Target, the FagA protein from Colwellia: MYDNENHLQWGLCVIFTYFEIQTTAINSVRQKVRYAEDEDNPQLLSFWLMAEQTLFTASDINVSEDARWQLYQGQFRLLLDAICDNLLSEHWRQLCLDNIYRPLTDLNRISQCEASKKRLRHLWLELNITSQYFHC

Starting binder, a 94-residue minibinder: MSSLASLRRKFFRPFKQNGLLKIIAKIFSEAILDVYEKLKKKYGNGKISEEDLKELIKEFIEEISSSDDDSEESVELLSDFFLYFIFYLLAALQ

This is the structural model for those sequences.
């Protein structure tokens, strides 16, 4: 009979390596979106937003409303930072602008109390101001 | 470890429906190489060379690129190769 401790150790190593690869992959995608490191791939934005959501829900942890808010706000912030980065090509900044409504829609869906609705209105205002600067 | 296979199919299926399997294969292949480098720096070279790992990744990318987009067979292919690469990386620790 095979040693149960060796099976458990091997299983934990497999699971740990799996999550290390996932974390590395999502951080790489965030980097590529933020700094336009794969400009020829407009599907990168769709992949990124879907990957963040899929990894978040696959964790099987009871996810608090705050954690969901932080996820979507982080996506908004990353896109807004890229839109405002004049070192990036106008083409990539426009693609980020086209996609920033996706995390805002997710935030709207989960904003249930007046405090979170106020925070959401401030994010919309920030976007409106930013889009005026982009191509006045 | 049977739950890991289930998790992997749940993760890949949404990307199939949006035509994103080739992008995820590329992104995850790059992540596998990065994790291999971390393991190599921490534990030294094991039984597995970086060149061999790169060649396996190249063969995988060629196979997924030539497959029909958005097929369930491509989901299973991606899932099977990803598990294979995890076991391959863990062999480097031996």
């Amino acid at each position: 009979m095979y040693d149960n401790e060796n099976h458990l150790q091997w299983g934990l190593c497999v699971i740990f390596t799996y999550f290390e690869i996932q974390t590395t992959a999502i951080n790489s995608v965030r980097q590529k979106v933020r700094y336009a490191e794969d400009e020829d791939n407009p599907q990168l934005l769709s992949f990124w937003l879907m990957a963040e959501q899929t990894l978040f829900t696959a964790s099987d942890i009871n996810v608090s409303e705050d954690a969901r808010w932080q996820l979507y706000q982080g996506q908004f912030r990353l896109l807004l930072d890229a839109i405002c980065d004049n070192l990036l090509s106008e083409h990539w900044r426009q693609l980020c602008l086209d996609n920033i409504y996706r995390p805002l829609t997710d935030l709207n869906r989960i904003s249930q109390c007046e405090a979170s609705k106020k925070r959401l209105r401030h994010l919309w205002l920030e976007l409106n101001i930013t889009s005026q600067y982009f191509h006045c | 470890m049977s739950s890991l296979a289930s998790l992997r199919r749940k993760f890949f299926r949404p990307f199939k429906q949006n035509g994103l399997l080739k992008i995820i294969a590329k992104i995850f292949s790059e992540a596998i190489l990065d994790v291999y480098e971390k393991l190599k720096k921490k534990y030294g070279n094991g039984k597995i060379s970086e060149e061999d790992l790169k060649e396996l990744i190249k063969e995988f990318i060629e196979e997924i690129s030539s497959s029909d987009d958005d097929s369930e067979e491509s989901v299973e292919l991606l899932s099977d190769f990803f598990l294979y690469f995890i076991f391959y990386l863990l062999a480097a620790l031996q």

The site was a mostly helical, largely hydrophobic surface of the target. Binder helix 1 reached target Tyr18 and the stretch from Phe47 to Leu55, helix 2 ran from target Gln43 and Phe47 across Ala25 to Glu20, and helix 4 covered target Trp10 through Ile21. Every structure and binding outcome here was computed, not measured. Each variant was compared with the parent, meaning the best design up to that point.

## Variant 1: L20F and L39Q

Introduce L20F and L39Q and what you got was an improvement in predicted binding. Both sat in binder helix 2. Leu20 had rested against target Gln43 and Phe47, and the larger phenylalanine also reached Ser46 and Met50, plausibly covering that patch better. Gln39 grazed target Glu20, where leucine had made no lasting contact. The pair was carried forward.

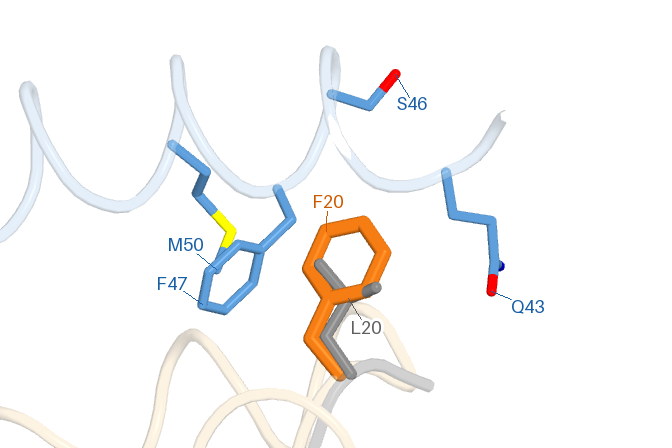
L20F beside target Gln43, Ser46, Phe47 and Met50, with the old side chain gray, the new one orange and target residues blue. The close-ups each come from a single predicted structure, whose polar contacts are dashed; the text goes by what most predictions agree on, which may be fewer bonds.

## Variant 2: I86L

What I86L did to predicted binding was leave it about as it was. Either isomer in helix 4 lay against target Val14, Thr17 and Tyr18, so the branching pattern seemed unimportant. Binder Arg8 lost touch with target Tyr18 at no evident cost. The parent stayed.

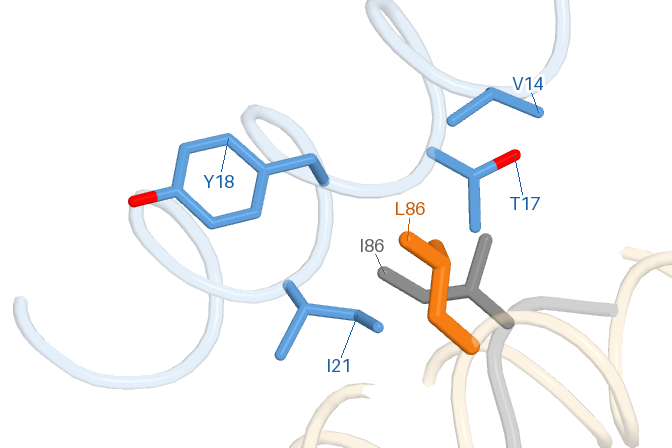
I86L with target Val14, Thr17, Tyr18 and Ile21.

## Variant 3: F11L and F87Y

For modelled binding, F11L with F87Y was roughly neutral. In helix 1, Leu11 kept the ring's contacts with target Thr54 and Leu55 and added Ala58. In helix 4, Tyr87 gave up the packing Phe87 had against target Trp10 and Val14. The effects could have been small or could have cancelled, and neither substitution was kept.

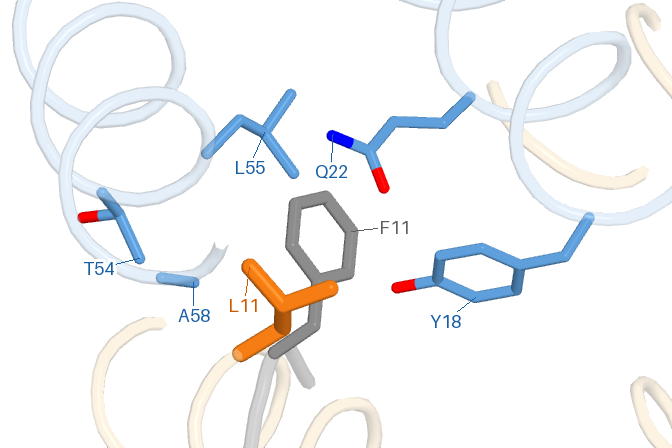
F11L with target Tyr18, Gln22, Thr54, Leu55 and Ala58.

## Variant 4: P14A and I27K

P14A and I27K brought a large decline in predicted binding, with no reliable pose for the complex. Pro14 in helix 1 had only brushed target Met50 and Thr54, whereas Ile27 in helix 2 had nestled among target Ala25, Val29, Lys32 and Phe47. A positive charge in that greasy spot, next to a target lysine, was the likelier problem, though removing proline could also have altered helix 1. Both were dropped.

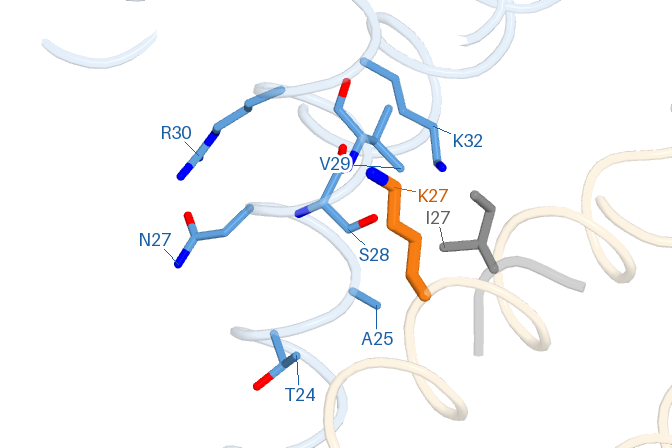
I27K, laid onto the parent's pose, near target Ala25, Ser28, Val29 and Lys32.

## Variant 5: L4I

L4I left computed binding essentially unchanged. Leu4, early in helix 1, had touched target Val14 and Tyr18, and isoleucine held neither contact consistently. That packing apparently contributed little, and the parent was retained.

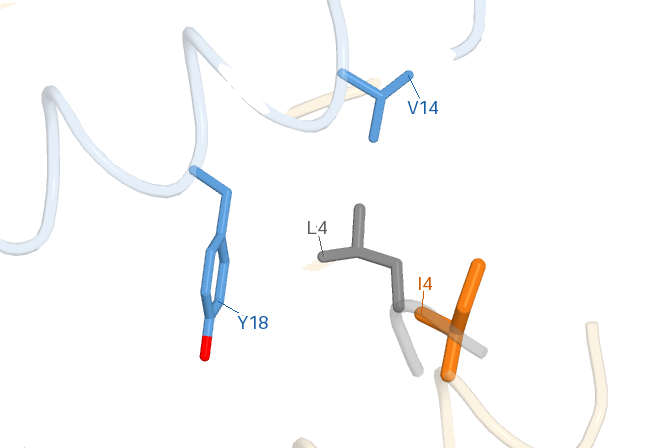
L4I with target Val14 and Tyr18.

## Variant 6: F28H

For predicted binding, F28H was about neutral. Phe28 in helix 2 had covered target Ile21, Gln22 and Ala25. Histidine kept only Gln22 but hydrogen-bonded to it, perhaps offsetting the lost nonpolar contact. Binder Leu7 also replaced Arg8 against target Tyr18. The substitution was not adopted.

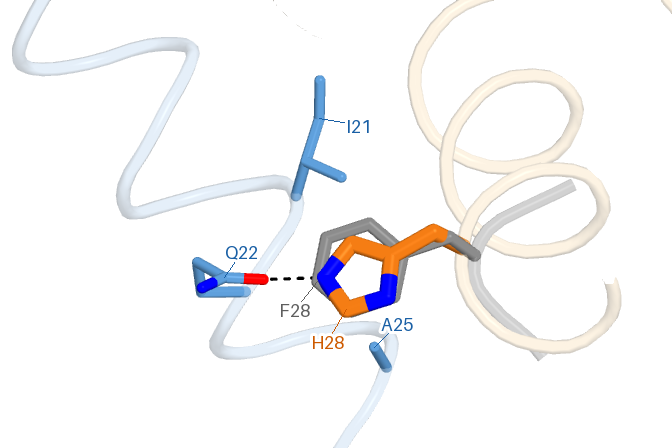
F28H with target Ile21, Gln22 and Ala25.

## Variant 7: I23V and F28Y

Introduce I23V and F28Y, both in helix 2, and you got no real shift in modelled binding. The shorter Val23 held on to target Phe47 but lost Gln43, while Tyr28 reproduced phenylalanine's contacts with target Ile21, Gln22 and Ala25. Binder Ile27 slipped off target Lys32. With the main hydrophobic contacts intact, those losses looked minor. The parent stood.

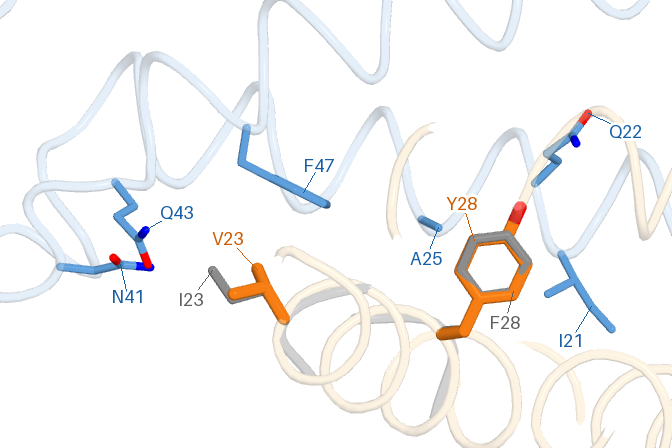
F28Y and I23V with target Ile21, Gln22, Ala25, Gln43 and Phe47.

## Variant 8: M1Y

What M1Y did to expected binding was very little. The binder's terminal methionine had leaned on target Val14, and tyrosine found no stable partner. Chain ends are often mobile, which may be why the loss hardly mattered. Met1 stayed.

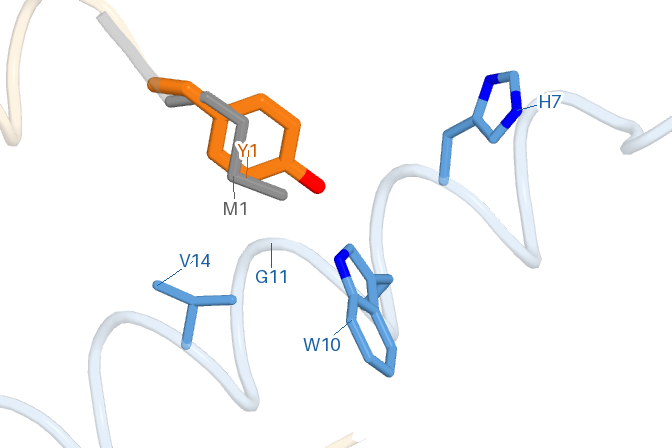
M1Y with target His7, Trp10, Gly11 and Val14.

## Variant 9: F20V and F87H

For predicted binding, F20V with F87H was detrimental. Val20 reached only target Gln43, giving up Ser46, Phe47 and Met50, and His87 merely skimmed target Trp10 and Val14. Nearby contacts rearranged too, with binder Ile23 leaving target Phe47 and Phe15 leaving target Thr54. Since losing the contacts at 87 had been tolerated in variant 3, the small valine was the stronger suspect. Neither was kept.

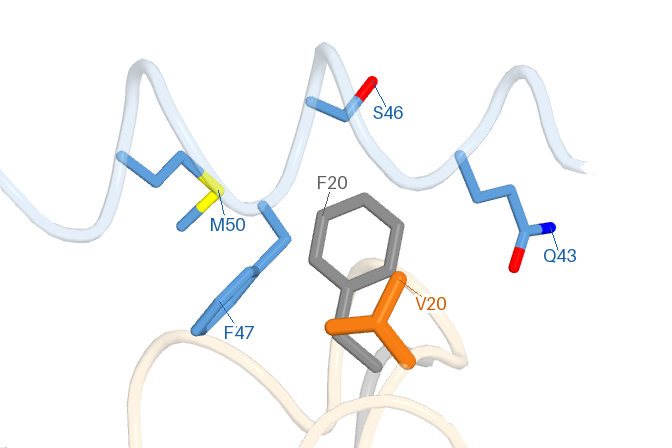
F20V with target Gln43, Ser46, Phe47 and Met50.

## Variant 10: F20L

Introduce F20L alone and what you got was a decline in computed binding. Leucine still touched target Gln43, Phe47 and Met50 but fell short of Ser46. Because Gln39 remained, this reversal isolated the benefit of Phe20, whose broad ring probably covered the patch better than either aliphatic side chain. Phe20 stayed.

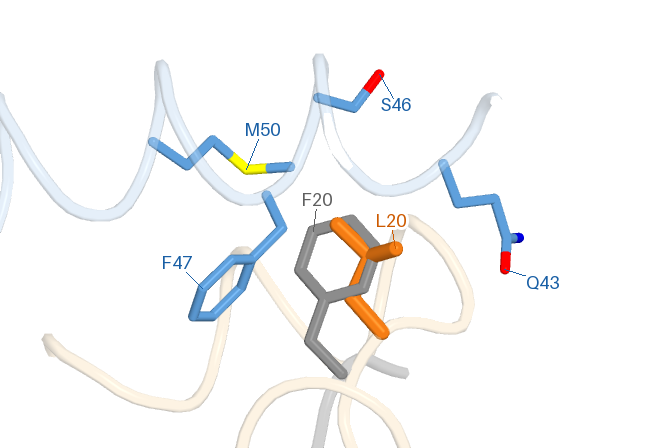
F20L with target Gln43, Ser46, Phe47 and Met50.

## Variant 11: A31K and L89M

A31K and L89M sharply weakened predicted binding, and no trustworthy pose emerged. Ala31 in helix 2 had tucked against target Ile21, Thr24 and Ala25, while Leu89 in helix 4 had only lightly met target Thr17 and Ile21. A long, charged lysine probably could not fit where the helices approached so closely, although it was not tested alone. Both were discarded.

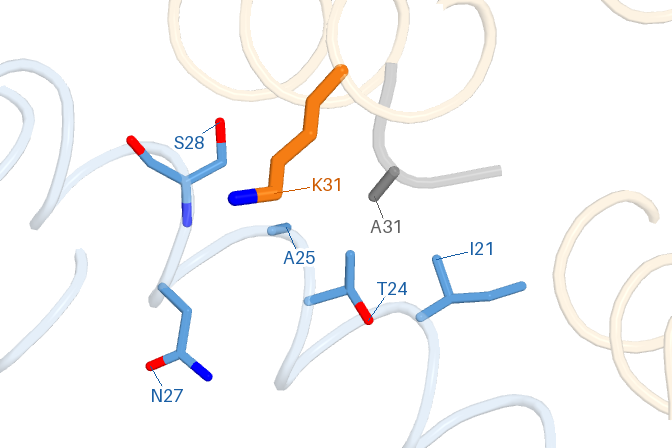
A31K, laid onto the parent's pose, near target Ile21, Thr24, Ala25 and Ser28.

## Variant 12: F15L and F87M

For modelled binding, F15L with F87M was close to neutral. Leu15 in helix 1 retained target Phe47, Met50 and Ala51 but lost Thr54, and Met87 only glanced off target Trp10 and Val14. Binder Ile27 left target Phe47, but binder Lys10, Phe11 and Ile86 picked up target Ala58, Ala51 and Ile21 respectively, possibly compensating. The parent was unchanged.

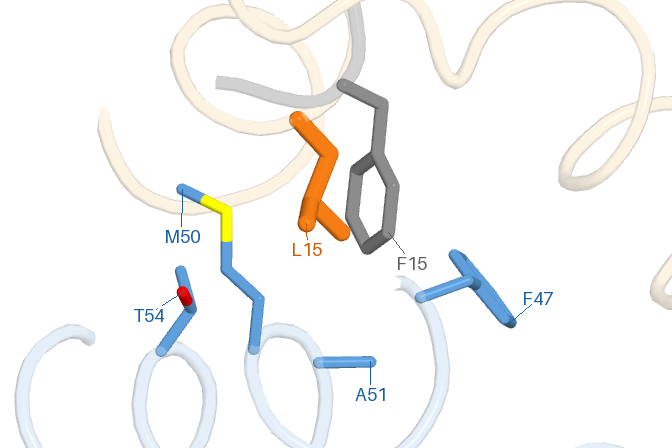
F15L with target Phe47, Met50, Ala51 and Thr54.

## Variant 13: N18H

N18H produced no appreciable shift in predicted binding. In the loop between binder helices 1 and 2, histidine rested on target Met50 just as asparagine had, so the ring seemed to offer nothing extra. It was not retained.

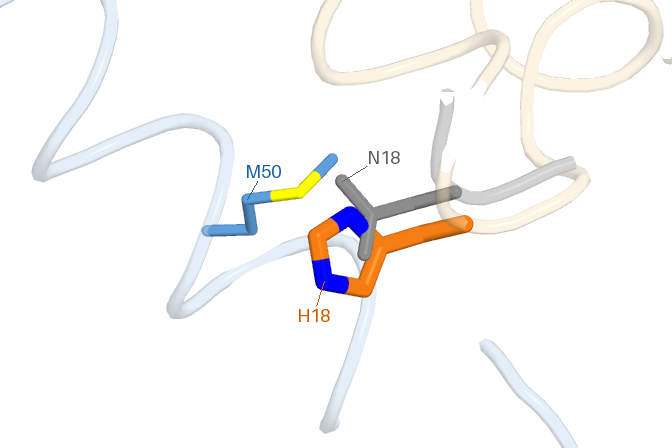
N18H with target Met50.

## Variant 14: F82V

What F82V did to predicted binding was strengthen it greatly. Phe82 in helix 4 had contacted target Tyr18 and Ile21, and valine kept only Tyr18. Elsewhere, binder Leu7 gained target Tyr18 and Phe19, and binder Lys10 gained target Ala58, while binder Ile23 and Ile27 let go of target Gln43 and Lys32 respectively. One reading is that the bulky ring had kept helix 1 from settling onto the target. This variant became the parent.

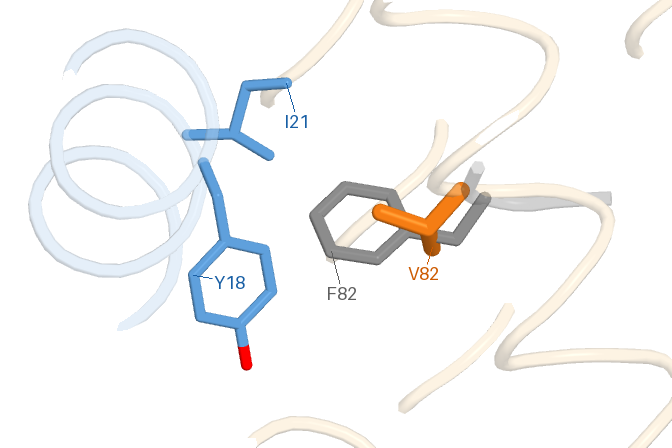
F82V with target Tyr18 and Ile21.

## Variant 15: R8M and I86T

For computed binding, R8M with I86T was beneficial. Met8 in helix 1 lay on target Tyr18 as arginine had, but without a charge beside that nonpolar patch. Thr86 kept target Val14, Thr17 and Tyr18 and ceded Ile21, which binder Leu89 took up. Binder Gln17 replaced Asn18 on target Met50. These contacts did not clearly explain the gain. Both substitutions were carried forward.

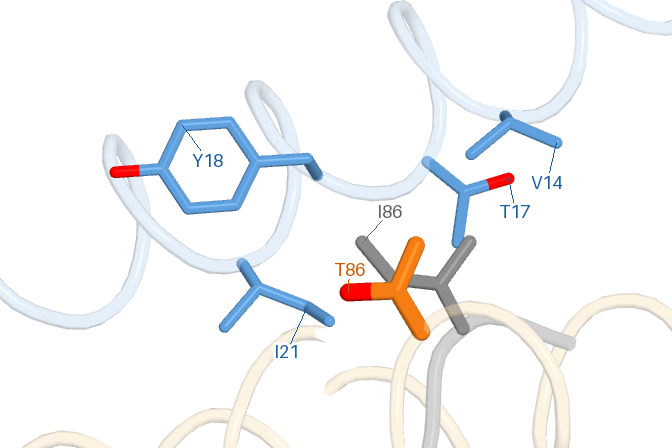
I86T with target Val14, Thr17, Tyr18 and Ile21.

## Variant 16: T86I and Y88K

Introduce T86I and Y88K and you got much the same predicted binding. Ile86 regained target Ile21 as binder Leu89 lost it, and position 88, also in helix 4, had no lasting target contact with either side chain. This hinted that Met8 mattered more than Thr86 in the preceding gain, though Y88K clouded the comparison. The parent stayed.

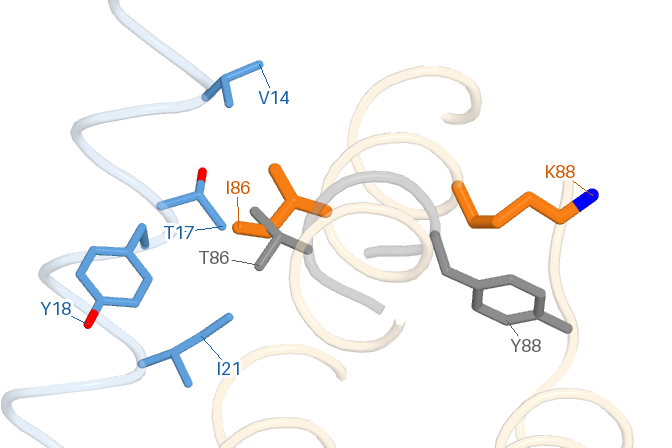
T86I and Y88K with target Val14, Thr17, Tyr18 and Ile21.

## Variant 17: A31T and F87E

A31T and F87E weakened modelled binding severely. Thr31 still touched target Ile21, Thr24 and Ala25, but Glu87 came away from target Trp10 and Val14. The pose shifted, separating binder Ile27 from target Val29 and binder Val82 from target Tyr18. Extra bulk at 31, a charge facing a hydrophobic patch at 87, or both could have been responsible. Neither was kept.

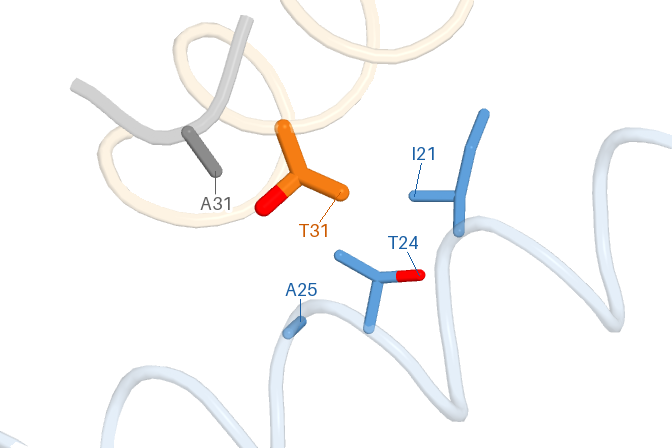
A31T with target Ile21, Thr24 and Ala25.

## Variant 18: F15M

For predicted binding, F15M was strongly detrimental. Phe15 had sat against target Phe47, Met50, Ala51 and Thr54, and methionine held none of them steadily. The binder moved, and its Leu7 and Val82 lost target Phe19 and Tyr18 respectively. Leucine had been tolerated here in an earlier parent, so methionine's flexible, unbranched shape may have mattered more than the missing ring. Phe15 stayed.

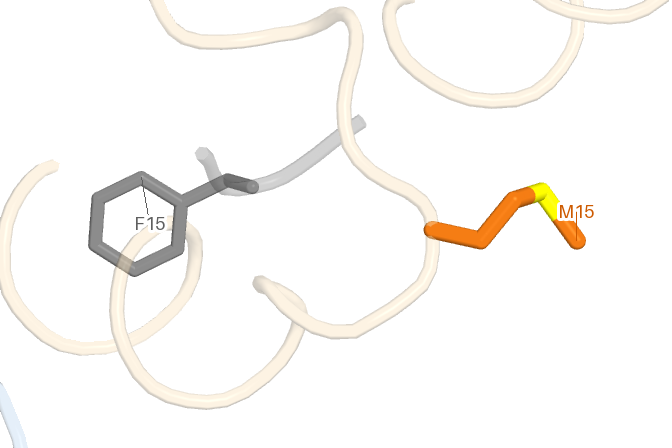
F15M, with the old binder laid onto the new pose and no target residue close enough to be drawn.

## Variant 19: I27E and A31G

I27E and A31G led to a steep decline in expected binding. Glu27 formed a salt bridge with target Lys32 and a hydrogen bond to Ser28, keeping Val29 but losing Ala25 and Phe47. Gly31 scarcely reached target Ile21 and Thr24, and binder Lys26 came near the like charge of target Lys32. The new polar bonds apparently could not repay the lost packing, and glycine may also have loosened helix 2. Both were dropped.

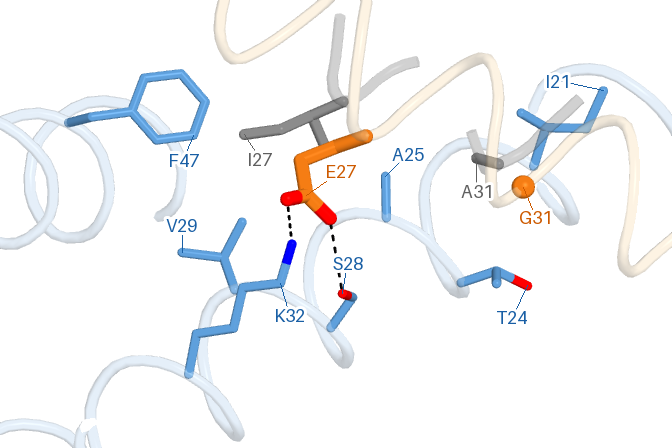
I27E and A31G with target Ile21, Thr24, Ala25, Ser28, Val29, Lys32 and Phe47.

## The best design

Variant 15 was the best overall, carrying R8M, L20F, L39Q, F82V and I86T. It was predicted to bind far better than the start, with a confidently modelled interface.

Its sequence: MSSLASLMRKFFRPFKQNGFLKIIAKIFSEAILDVYEKQKKKYGNGKISEEDLKELIKEFIEEISSSDDDSEESVELLSDFVLYFTFYLLAALQ

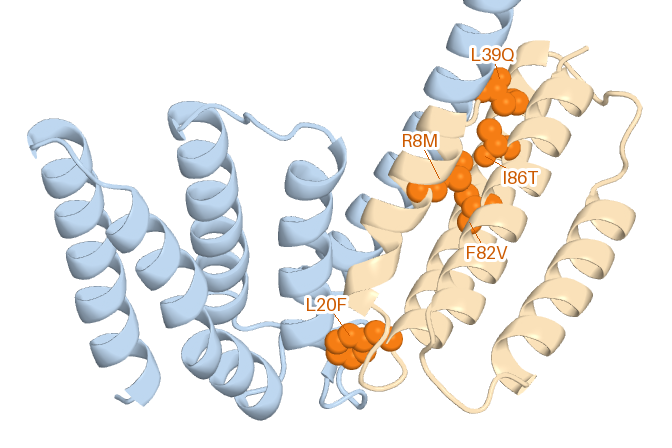
The final complex, with the target pale blue, the binder pale orange and side chains that differ from the start as orange spheres.

## What this target wants

The predictions favored close hydrophobic packing. Around target Phe47 and Met50, they preferred phenylalanine at binder position 20 over smaller aliphatics, and phenylalanine or possibly leucine, but not methionine, at 15. Against target Ile21, Ala25 and Val29, they favored keeping Ile27 and the small Ala31. Every variant that put a charge at either position, or changed the size of 31, fared far worse, though each carried a second substitution.

Near target Tyr18, the models favored a compact valine over phenylalanine at binder position 82, with Leu7 and Met8 lying on the target ring. Position 86 accepted isoleucine, leucine or threonine. Binder Lys38 and Gln39 supplied polar contacts to target Glu20 at the rim, though their value was never isolated.

Binder positions 1, 4, 11, 18, 23 and 28 tolerated the replacements tried, and 87 seemed to accept tyrosine or methionine. The predictions argued against bulk at 82, charges facing the nonpolar patches, and trading central packing for a salt bridge.